User: The target is a tetracyclin repressor-like C-terminal domain-containing protein from Kribbella, possibly just one domain of it.

Target sequence: MTPDHPTDQNAVRNLDSPRQLADWAQTLVAHHKRQLASPAPSPRPAGIDDSSSASLHRTWDDLSAGFVSLQHKNLLVDGADPAVLATAFMAALQGGYLLSAIARHTGPLEIAVEMALRQVARSLTDEPPRPHDRSHR

Starting minibinder, 72 residues: SIEEILEIARDAMRSGDPDSLKIASLRFVILAAPDDDDDNEELLDAVRRVIQTGNFDASSRRDLRDLLARAR

This is the structural model for those sequences.
């Protein structure tokens, strides 16, 4: 039960913007880079890398909630499905972790994250981000 | 199609079957990766290595190889 993970997984449930999703994904890359650079035997992997079924389901649920949050803010196009987006994002992350483990560096994970964010961007509205303290129009 | 692969990935996530998720995740990466950039070639090289050296049965390995060849 001792968390090896920072608070970054919890931050994705209540997304205000697609930038927060990108920031969250970069914390996963940074954490994995530290794991690969460690000279000591690595502790268990980050919670999204299939080390346990419960961690996988939690991350998947958190991402789904984050995309629902974006949808409620009218940042997703009509017809976008938060569960489908979360599934695609999880698939990219899992593939990236697998490839990075074989390559023994984070390059493949970094590319997979960039690809996943590009796929999400296809479901974002063209409307520019609203100013922080209020919307006008 | 990507939609079919995402349905398989969803089912794998729901069941908690890590081998099915790994295969669906690789299929997704193969189909979704752009193939017009040197950085994507590094990703695809890593995919080729995983298909060659990974712990897959012969039919899954063949299916992944065929998908990679068609996607290029």
């Amino acid at each position: 039960m001792t968390p090896d993970h920072p608070t970054d997984q919890n931050a994705v449930r209540n997304l205000d913007s697609p930038r927060q999703l990108a920031d969250w994904a970069q914390t996963l890359v940074a954490h994995h880079k530290r794991q690969l650079a460690s000279p000591a035997p690595s502790p268990r992997p980050a919670g999204i890398d299939d080390s346990s079924s419960a961690s996988l389901h939690r991350t998947w649920d958190d991402l789904s909630a984050g995309f629902v949050s974006l949808q409620h803010k009218n940042l997703l196009v009509d017809g976008a499905d938060p569960a489908v987006l979360a599934t695609a994002f999880m698939a990219a992350l899992q593939g990236g972790y697998l490839l990075s483990a074989i390559a023994r560096h984070t390059g493949p994970l970094e590319i997979a994250v960039e690809m996943a964010l590009r796929q999400v961007a296809r479901s974002l509205t063209d409307e520019p981000p609203r100013p922080h303290d209020r919307s006008h129009r | 199609s990507i939609e079919e692969i995402l349905e398989i990935a969803r089912d794998a996530m729901r069941s908690g079957d890590p081998d099915s998720l790994k295969i669906a995740s690789l299929r997704f990466v193969i189909l979704a990766a752009p193939d017009d950039d040197d950085d994507n070639e590094e990703l695809l090289d890593a995919v080729r290595r995983v298909i060659q050296t990974g712990n897959f049965d012969a039919s899954s390995r063949r299916d992944l190889r065929d998908l990679l060849a068609r996607a290029r």

How does this design sit?

Advisor: Every structure and binding outcome here comes from computation, not experiment. Three binder helices meet a largely nonpolar surface. From the first, L6 rests on target T87 and A88, while R10, M13 and R14 lie against target W60. From the second, S25 hydrogen-bonds to the backbone of target A91, L26 meets target L98 and L99, and F28 covers target A88, A91, A92 and M115. From the third, L43, A46, V47 and V50 gather around target L99.

User: Binder P34 grazes target R118, and L43 sits against target L99, P108 and I111. Would P34L+L43Y strengthen the grip?

Advisor: No, the predicted grip weakens, and the starting design remains the running best. The variant has no reliable pose to inspect. Tyrosine may be too bulky for the leucine's place, or losing proline may alter the end of the second helix.

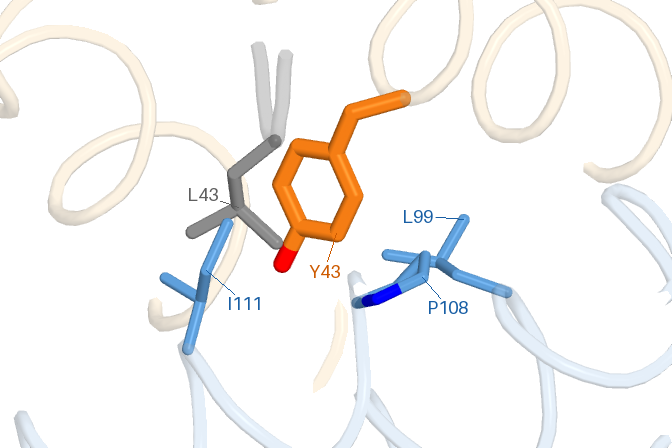
L43Y is shown near target L99, P108 and I111, with the old side chain gray, the new one orange and target residues blue. Each close-up shows one of several predicted models, with close polar atoms joined by dashes; the text counts only contacts that most of the models share.

User: Binder V29 only brushes target G95, L99 and M115. Does V29I weaken binding?

Advisor: No, it strengthens predicted binding and becomes the running best. I29 settles onto target G95. Glycine has no side chain, so it probably leaves a hollow that isoleucine's extra carbon helps fill.

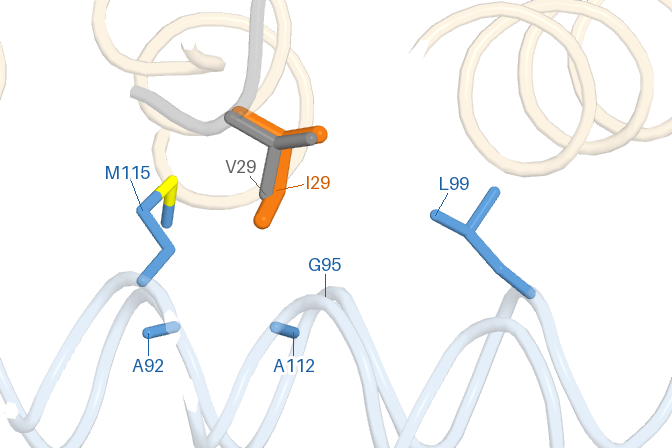
V29I is shown with target A92, G95, L99, A112 and M115.

User: Binder S25 bonds to the target A91 backbone and lies against A91 and Q94, while binder E42 leans on target I111. With S25Q+E42T, does the binder hold on any differently?

Advisor: Yes, its modelled hold is far weaker, so both changes are dropped. No trustworthy pose emerges. Serine sits close to the target helix, where glutamine may not fit, though E42T could also contribute.

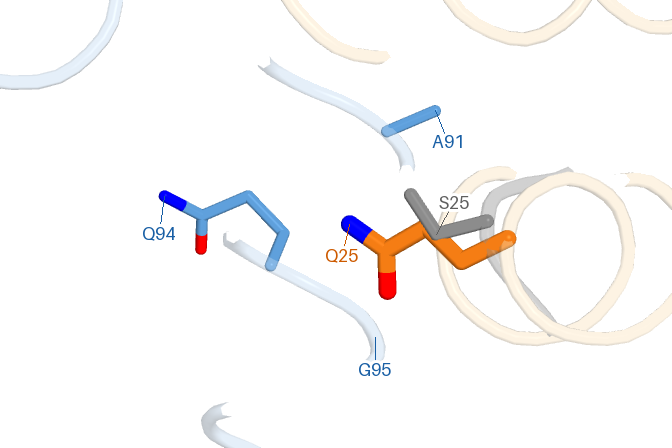
S25Q is shown with target A91, Q94 and G95.

User: Would M13V+S25Y+R49M+T53K strengthen the grip? Besides S25 at target A91, this replaces M13, which lies on target W60, T87 and M90, and R49 and T53, which skim target I102.

Advisor: No, predicted binding is far weaker, and the running best stands. Again the placement is uncertain. A large residue at 25 is a shared suspect with the previous variant, but shortening M13 or either remaining change could matter too.

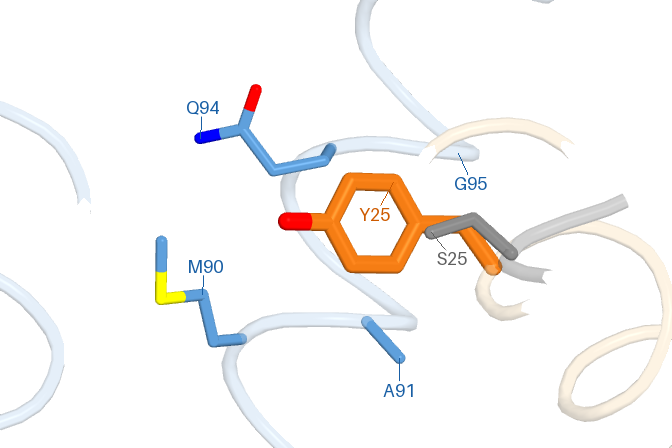
S25Y is shown with target M90, A91, Q94 and G95.

User: Binder S15 and D35 have no lasting target contact, D39 grazes target I111, and T53 grazes target I102. Does S15T+D35T+D39Q+T53V weaken binding?

Advisor: No, computed binding improves, and all four changes enter the running best. T15 and T35 stay clear of the target, Q39 lightly reaches target I111, E114 and R118, and V53 rests on I102. Trading a hydroxyl for a methyl plausibly suits that isoleucine, and removing a negative charge near E114 may help, but no change is tested alone.

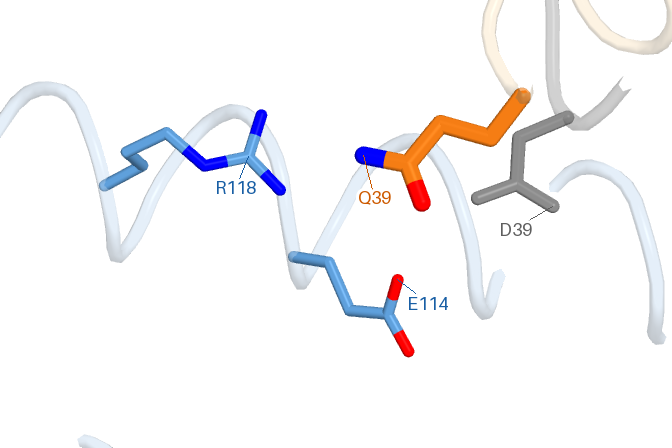
D39Q is shown with target E114 and R118.

User: Binder P18 brushes target S51, and V50 nestles against target L98, L99 and I102. Does P18Q+V50A alter the hold?

Advisor: Yes, it is predicted to hold better, making this the running best. Q18 lies against target S51 and hydrogen-bonds to its backbone, and binder Q39 gains a hydrogen bond to target E114. Meanwhile A50 only skims L99 and I102, and binder L43 leaves L99. The polar gains may outweigh the lost packing, so this does not show that alanine is preferable.

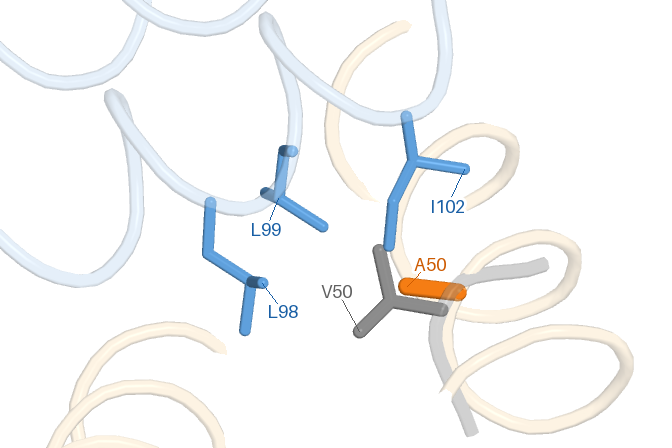
V50A is shown with target L98, L99 and I102.

User: Binder R49 makes only glancing contact with target I102. Would R49L strengthen the grip?

Advisor: No, predicted binding stays roughly where it was, and R49 is kept. Leucine does settle on I102, but perhaps this spot is too peripheral for that to count.

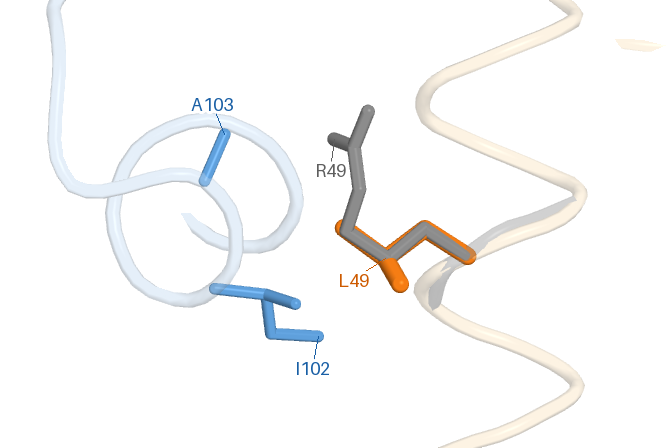
R49L is shown with target I102 and A103.

User: Binder L6 rests on target T87 and A88. Does L6V weaken binding?

Advisor: Yes, in the prediction it does, so L6 stays. Valine keeps T87 but loses A88. Leucine's extra length is probably needed to reach the small alanine.

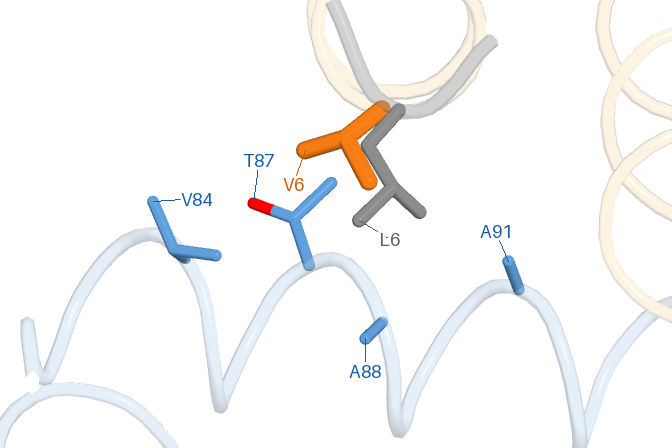
L6V is shown with target V84, T87, A88 and A91.

User: Binder L26 lies against target L98 and L99. Does the hold change with L26G?

Advisor: Yes, the computed hold falls sharply, and the change is discarded. G26 has no lasting target contact, and binder R10 also comes away from target W60. Glycine likely strips out central hydrophobic packing and may also loosen the helix.

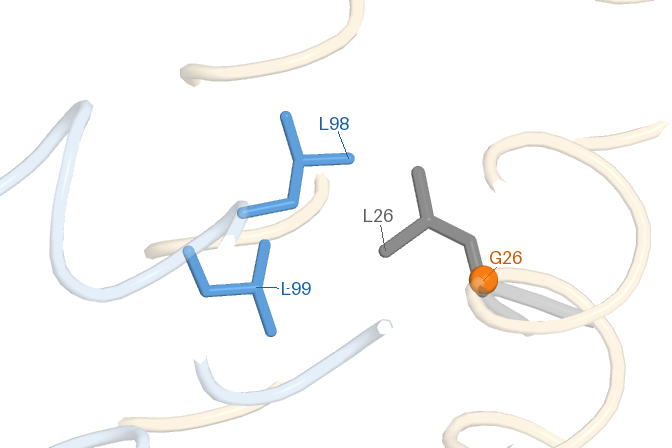
L26G is shown with target L98 and L99.

User: Would S25G+A33D strengthen the grip? S25 has its bond to target A91, and binder A33 just brushes target M115.

Advisor: No, the predicted grip weakens, and neither change is kept. G25 lacks the hydrogen bond and only skims target A91 and G95. D33 forms a salt bridge with target R122, while binder D37 loses one with target R118. Binder L26 gains contact with G95, and F56 with L98. Losing serine's hydroxyl is a plausible cost, though the shifted salt bridges complicate that reading.

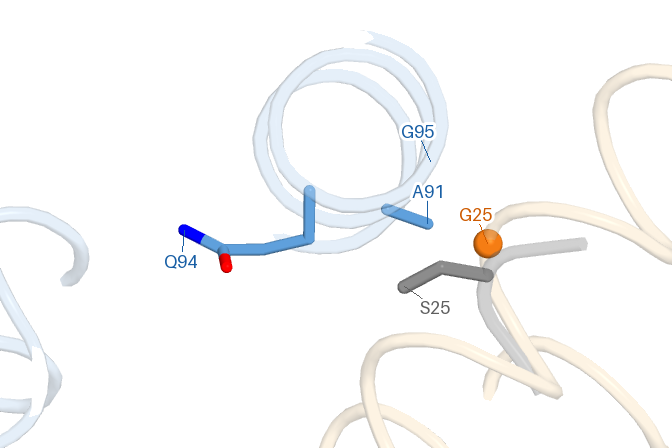
S25G is shown with target A91, Q94 and G95.

User: Binder Q39 hydrogen-bonds to target E114, and E42 leans on target I111. Does Q39G+E42P weaken binding?

Advisor: No, modelled binding looks unaffected, and the running best stands. P42 still meets I111 and G39 grazes it, while the E114 bond and binder D37's salt bridge to target R118 disappear. These polar links seem dispensable here, perhaps because water can replace them.

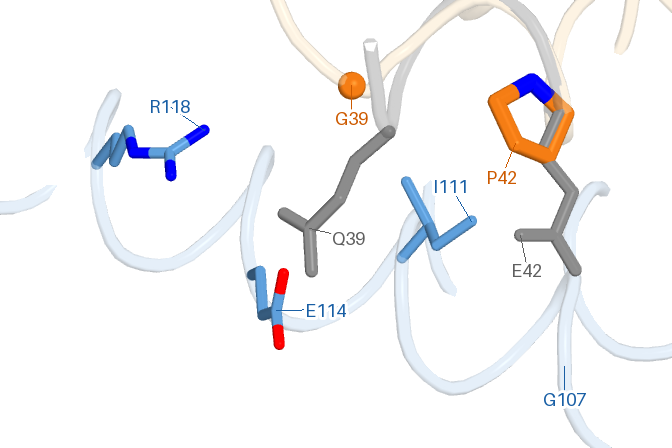
Q39G+E42P is shown with target G107, I111, E114 and R118.

User: Binder L21 touches target L56 and Q94. Does L21I make the binder hold differently?

Advisor: Not really; the prediction is much as before, so L21 remains. I21 keeps Q94 but loses L56. Elsewhere, binder M13 gains a backbone hydrogen bond with target H57, and Q39 loses its bond to E114. These small shifts may cancel.

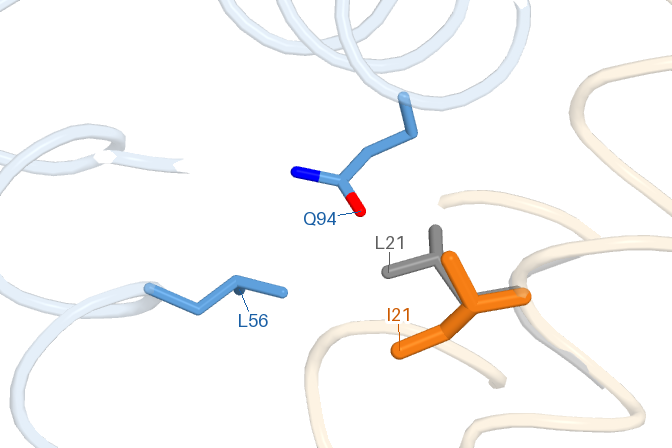
L21I is shown with target L56 and Q94.

User: Binder A46 sits against target L99 and P108. Would A46R strengthen the grip?

Advisor: No, expected binding stays about level, and the change is not adopted. R46 keeps those contacts, reaches target A103 and hydrogen-bonds to target H105. There appears to be room, but restraining a flexible, charged side chain may cost what the contacts provide.

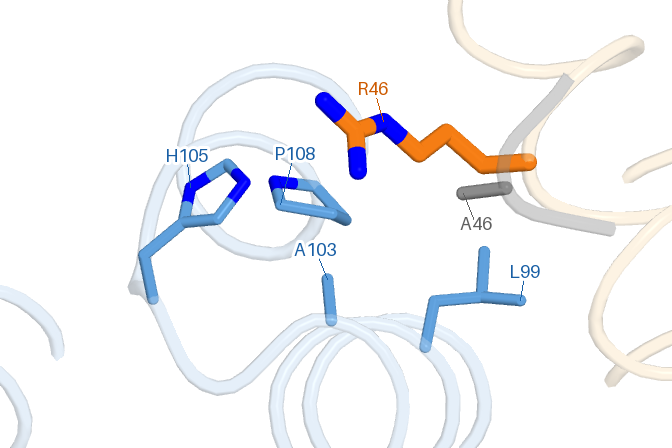
A46R is shown with target L99, A103, H105 and P108.

User: Does F28V+A46W+V47S+R49E weaken binding? Binder F28 covers target A88, A91, A92 and M115, A46 meets L99 and P108, V47 meets L99, and R49 skims I102.

Advisor: No, predicted binding is about the same, leaving the running best in place. V28 retains only A91, S47 just grazes L99, and binder L26 loses L99. The polar links to target E114 and R118 also go. In return, W46 spreads over L99, A103 and P108, E49 rests on I102, and binder L43 reaches M115. Gains may mask losses, so F28 is not necessarily expendable.

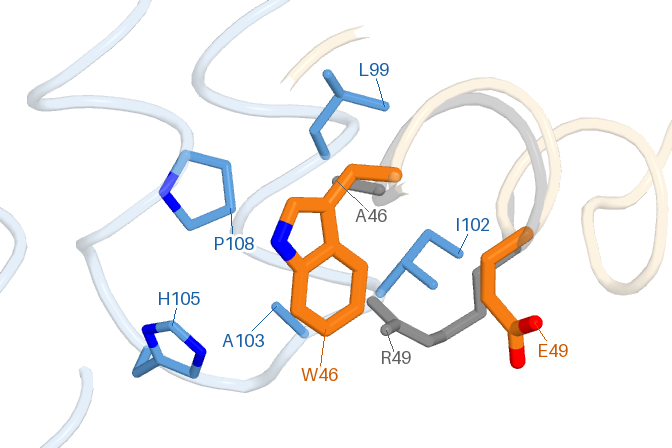
A46W+R49E is shown with target L99, I102, A103, H105 and P108.

User: Binder A9 brushes target T87, R10 lies on W60, M13 meets W60, T87 and M90, and G16 skims S53. Does A9Y+R10H+M13Y+G16T alter the hold?

Advisor: Yes, the modelled hold weakens, so the set is dropped. Y9 lies along target T87, M90, A91 and Q94, hydrogen-bonding to Q94 and the M90 backbone. H10 keeps W60, and T16 grazes S53 and H57. Y13 meets W60 and H57, bonding to the H57 backbone, but gives up T87 and M90, while binder L21 loses Q94. The added contacts don't explain the decline; the tyrosines may displace better packing.

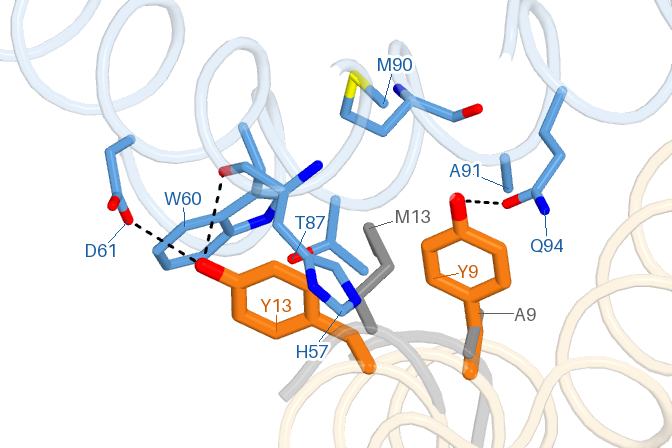
M13Y+A9Y is shown with target H57, W60, T87, M90, A91 and Q94.

User: Binder Q39 bonds to target E114, and N40 grazes target I111. Would Q39L+N40H strengthen the grip?

Advisor: No, computed binding hardly moves, and neither change is kept. L39 lies against target I111, E114 and R118, while H40 has no lasting contact. Binder A50 gains I102 and A46 loses L99. With glycine also tolerated, position 39 seems undemanding.

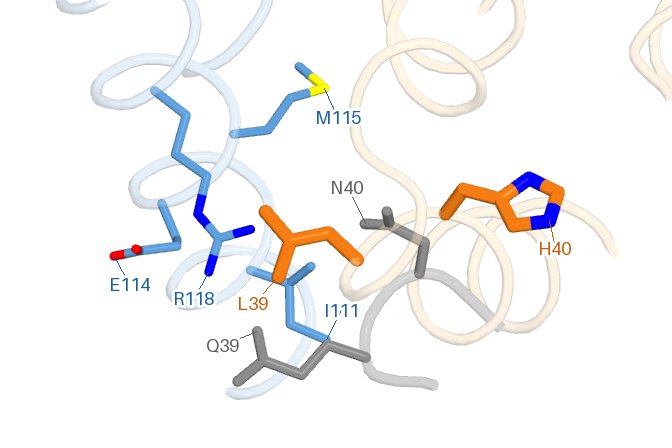
Q39L+N40H is shown with target I111, E114, M115 and R118.

User: Binder T15 now brushes target S53, F28 covers the patch around A91, I29 sits on G95, and A46 meets L99 and P108. Does T15S+F28V+I29T+A46E weaken binding?

Advisor: Yes, by a large predicted margin, and the running best stands. S15 loses contact, V28 keeps only A91, T29 merely skims G95, L99 and M115, and E46 stays on L99 and P108. Gains by binder M13, R14 and L43 do not compensate. F28V also appeared in a neutral variant, so the trouble may be thinning 28 and 29 together, or placing a charge against nonpolar residues at 46.

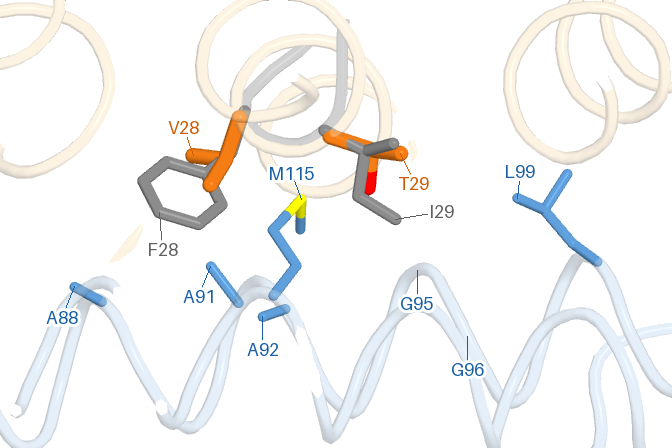
F28V+I29T is shown with target A88, A91, A92, G95, L99 and M115.

User: Binder A46 touches target L99 and P108, while G54, in a loop, has no lasting target contact. Does A46Y+G54V change the hold?

Advisor: Yes, it is predicted to hold better and becomes the running best. Y46 covers target L99, A103 and P108 and hydrogen-bonds to H105. V54 brushes target L98 and I102, and binder Q39 loses its E114 bond. Arginine at 46 reached the same residues without benefit, so the gain may come from tyrosine's rigid, uncharged ring, from V54, or from both.

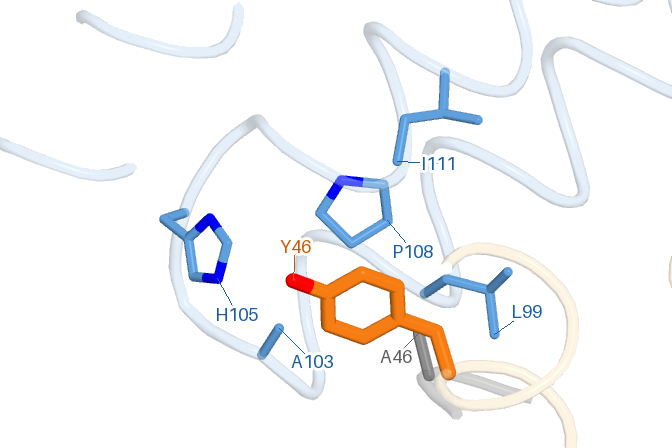
A46Y is shown with target L99, A103, H105, P108 and I111.

User: Which design is best overall?

Advisor: That last variant, with a confidently modelled interface and far better predicted binding than the start. It carries S15T+P18Q+V29I+D35T+D39Q+A46Y+V50A+T53V+G54V.

Final sequence: SIEEILEIARDAMRTGDQDSLKIASLRFIILAAPTDDDQNEELLDYVRRAIQVVNFDASSRRDLRDLLARAR

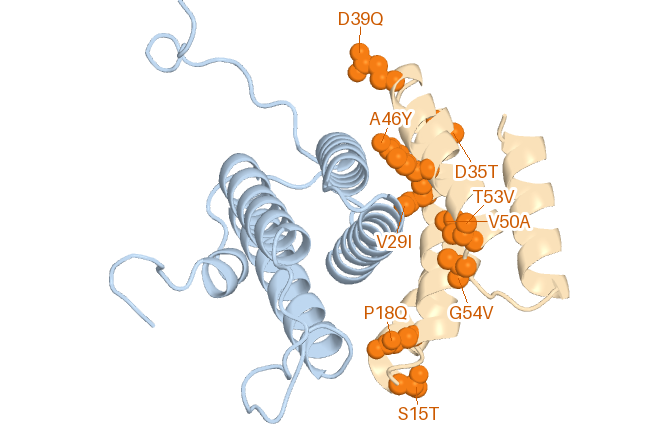
The whole final complex shows the target in pale blue, the binder in pale orange and side chains differing from the start as orange spheres.

User: What does this target want from a binder?

Advisor: The predictions favor close hydrophobic packing along the target helix spanning T87 to I102. Single changes support binder leucine at 6 for target T87 and A88, leucine at 26 for L98 and L99, and isoleucine at 29 over G95.

Combined changes suggest keeping a small hydrogen-bond donor, serine, at binder 25 beside target A91, along with M13 on W60 and M90, F28 over the alanine patch, and L43 near P108 and I111. Tyrosine at 46 and valine at 53 and 54 accompany predicted gains around target I102 and H105. Binder 39 and 49 look tolerant, and polar links to target E114 and R118 appear secondary.

The predictions argue against shortening binder 6 or 26, putting bulk or glycine at 25, and thinning 28 and 29 together. Extra contacts alone do not reliably improve predicted binding.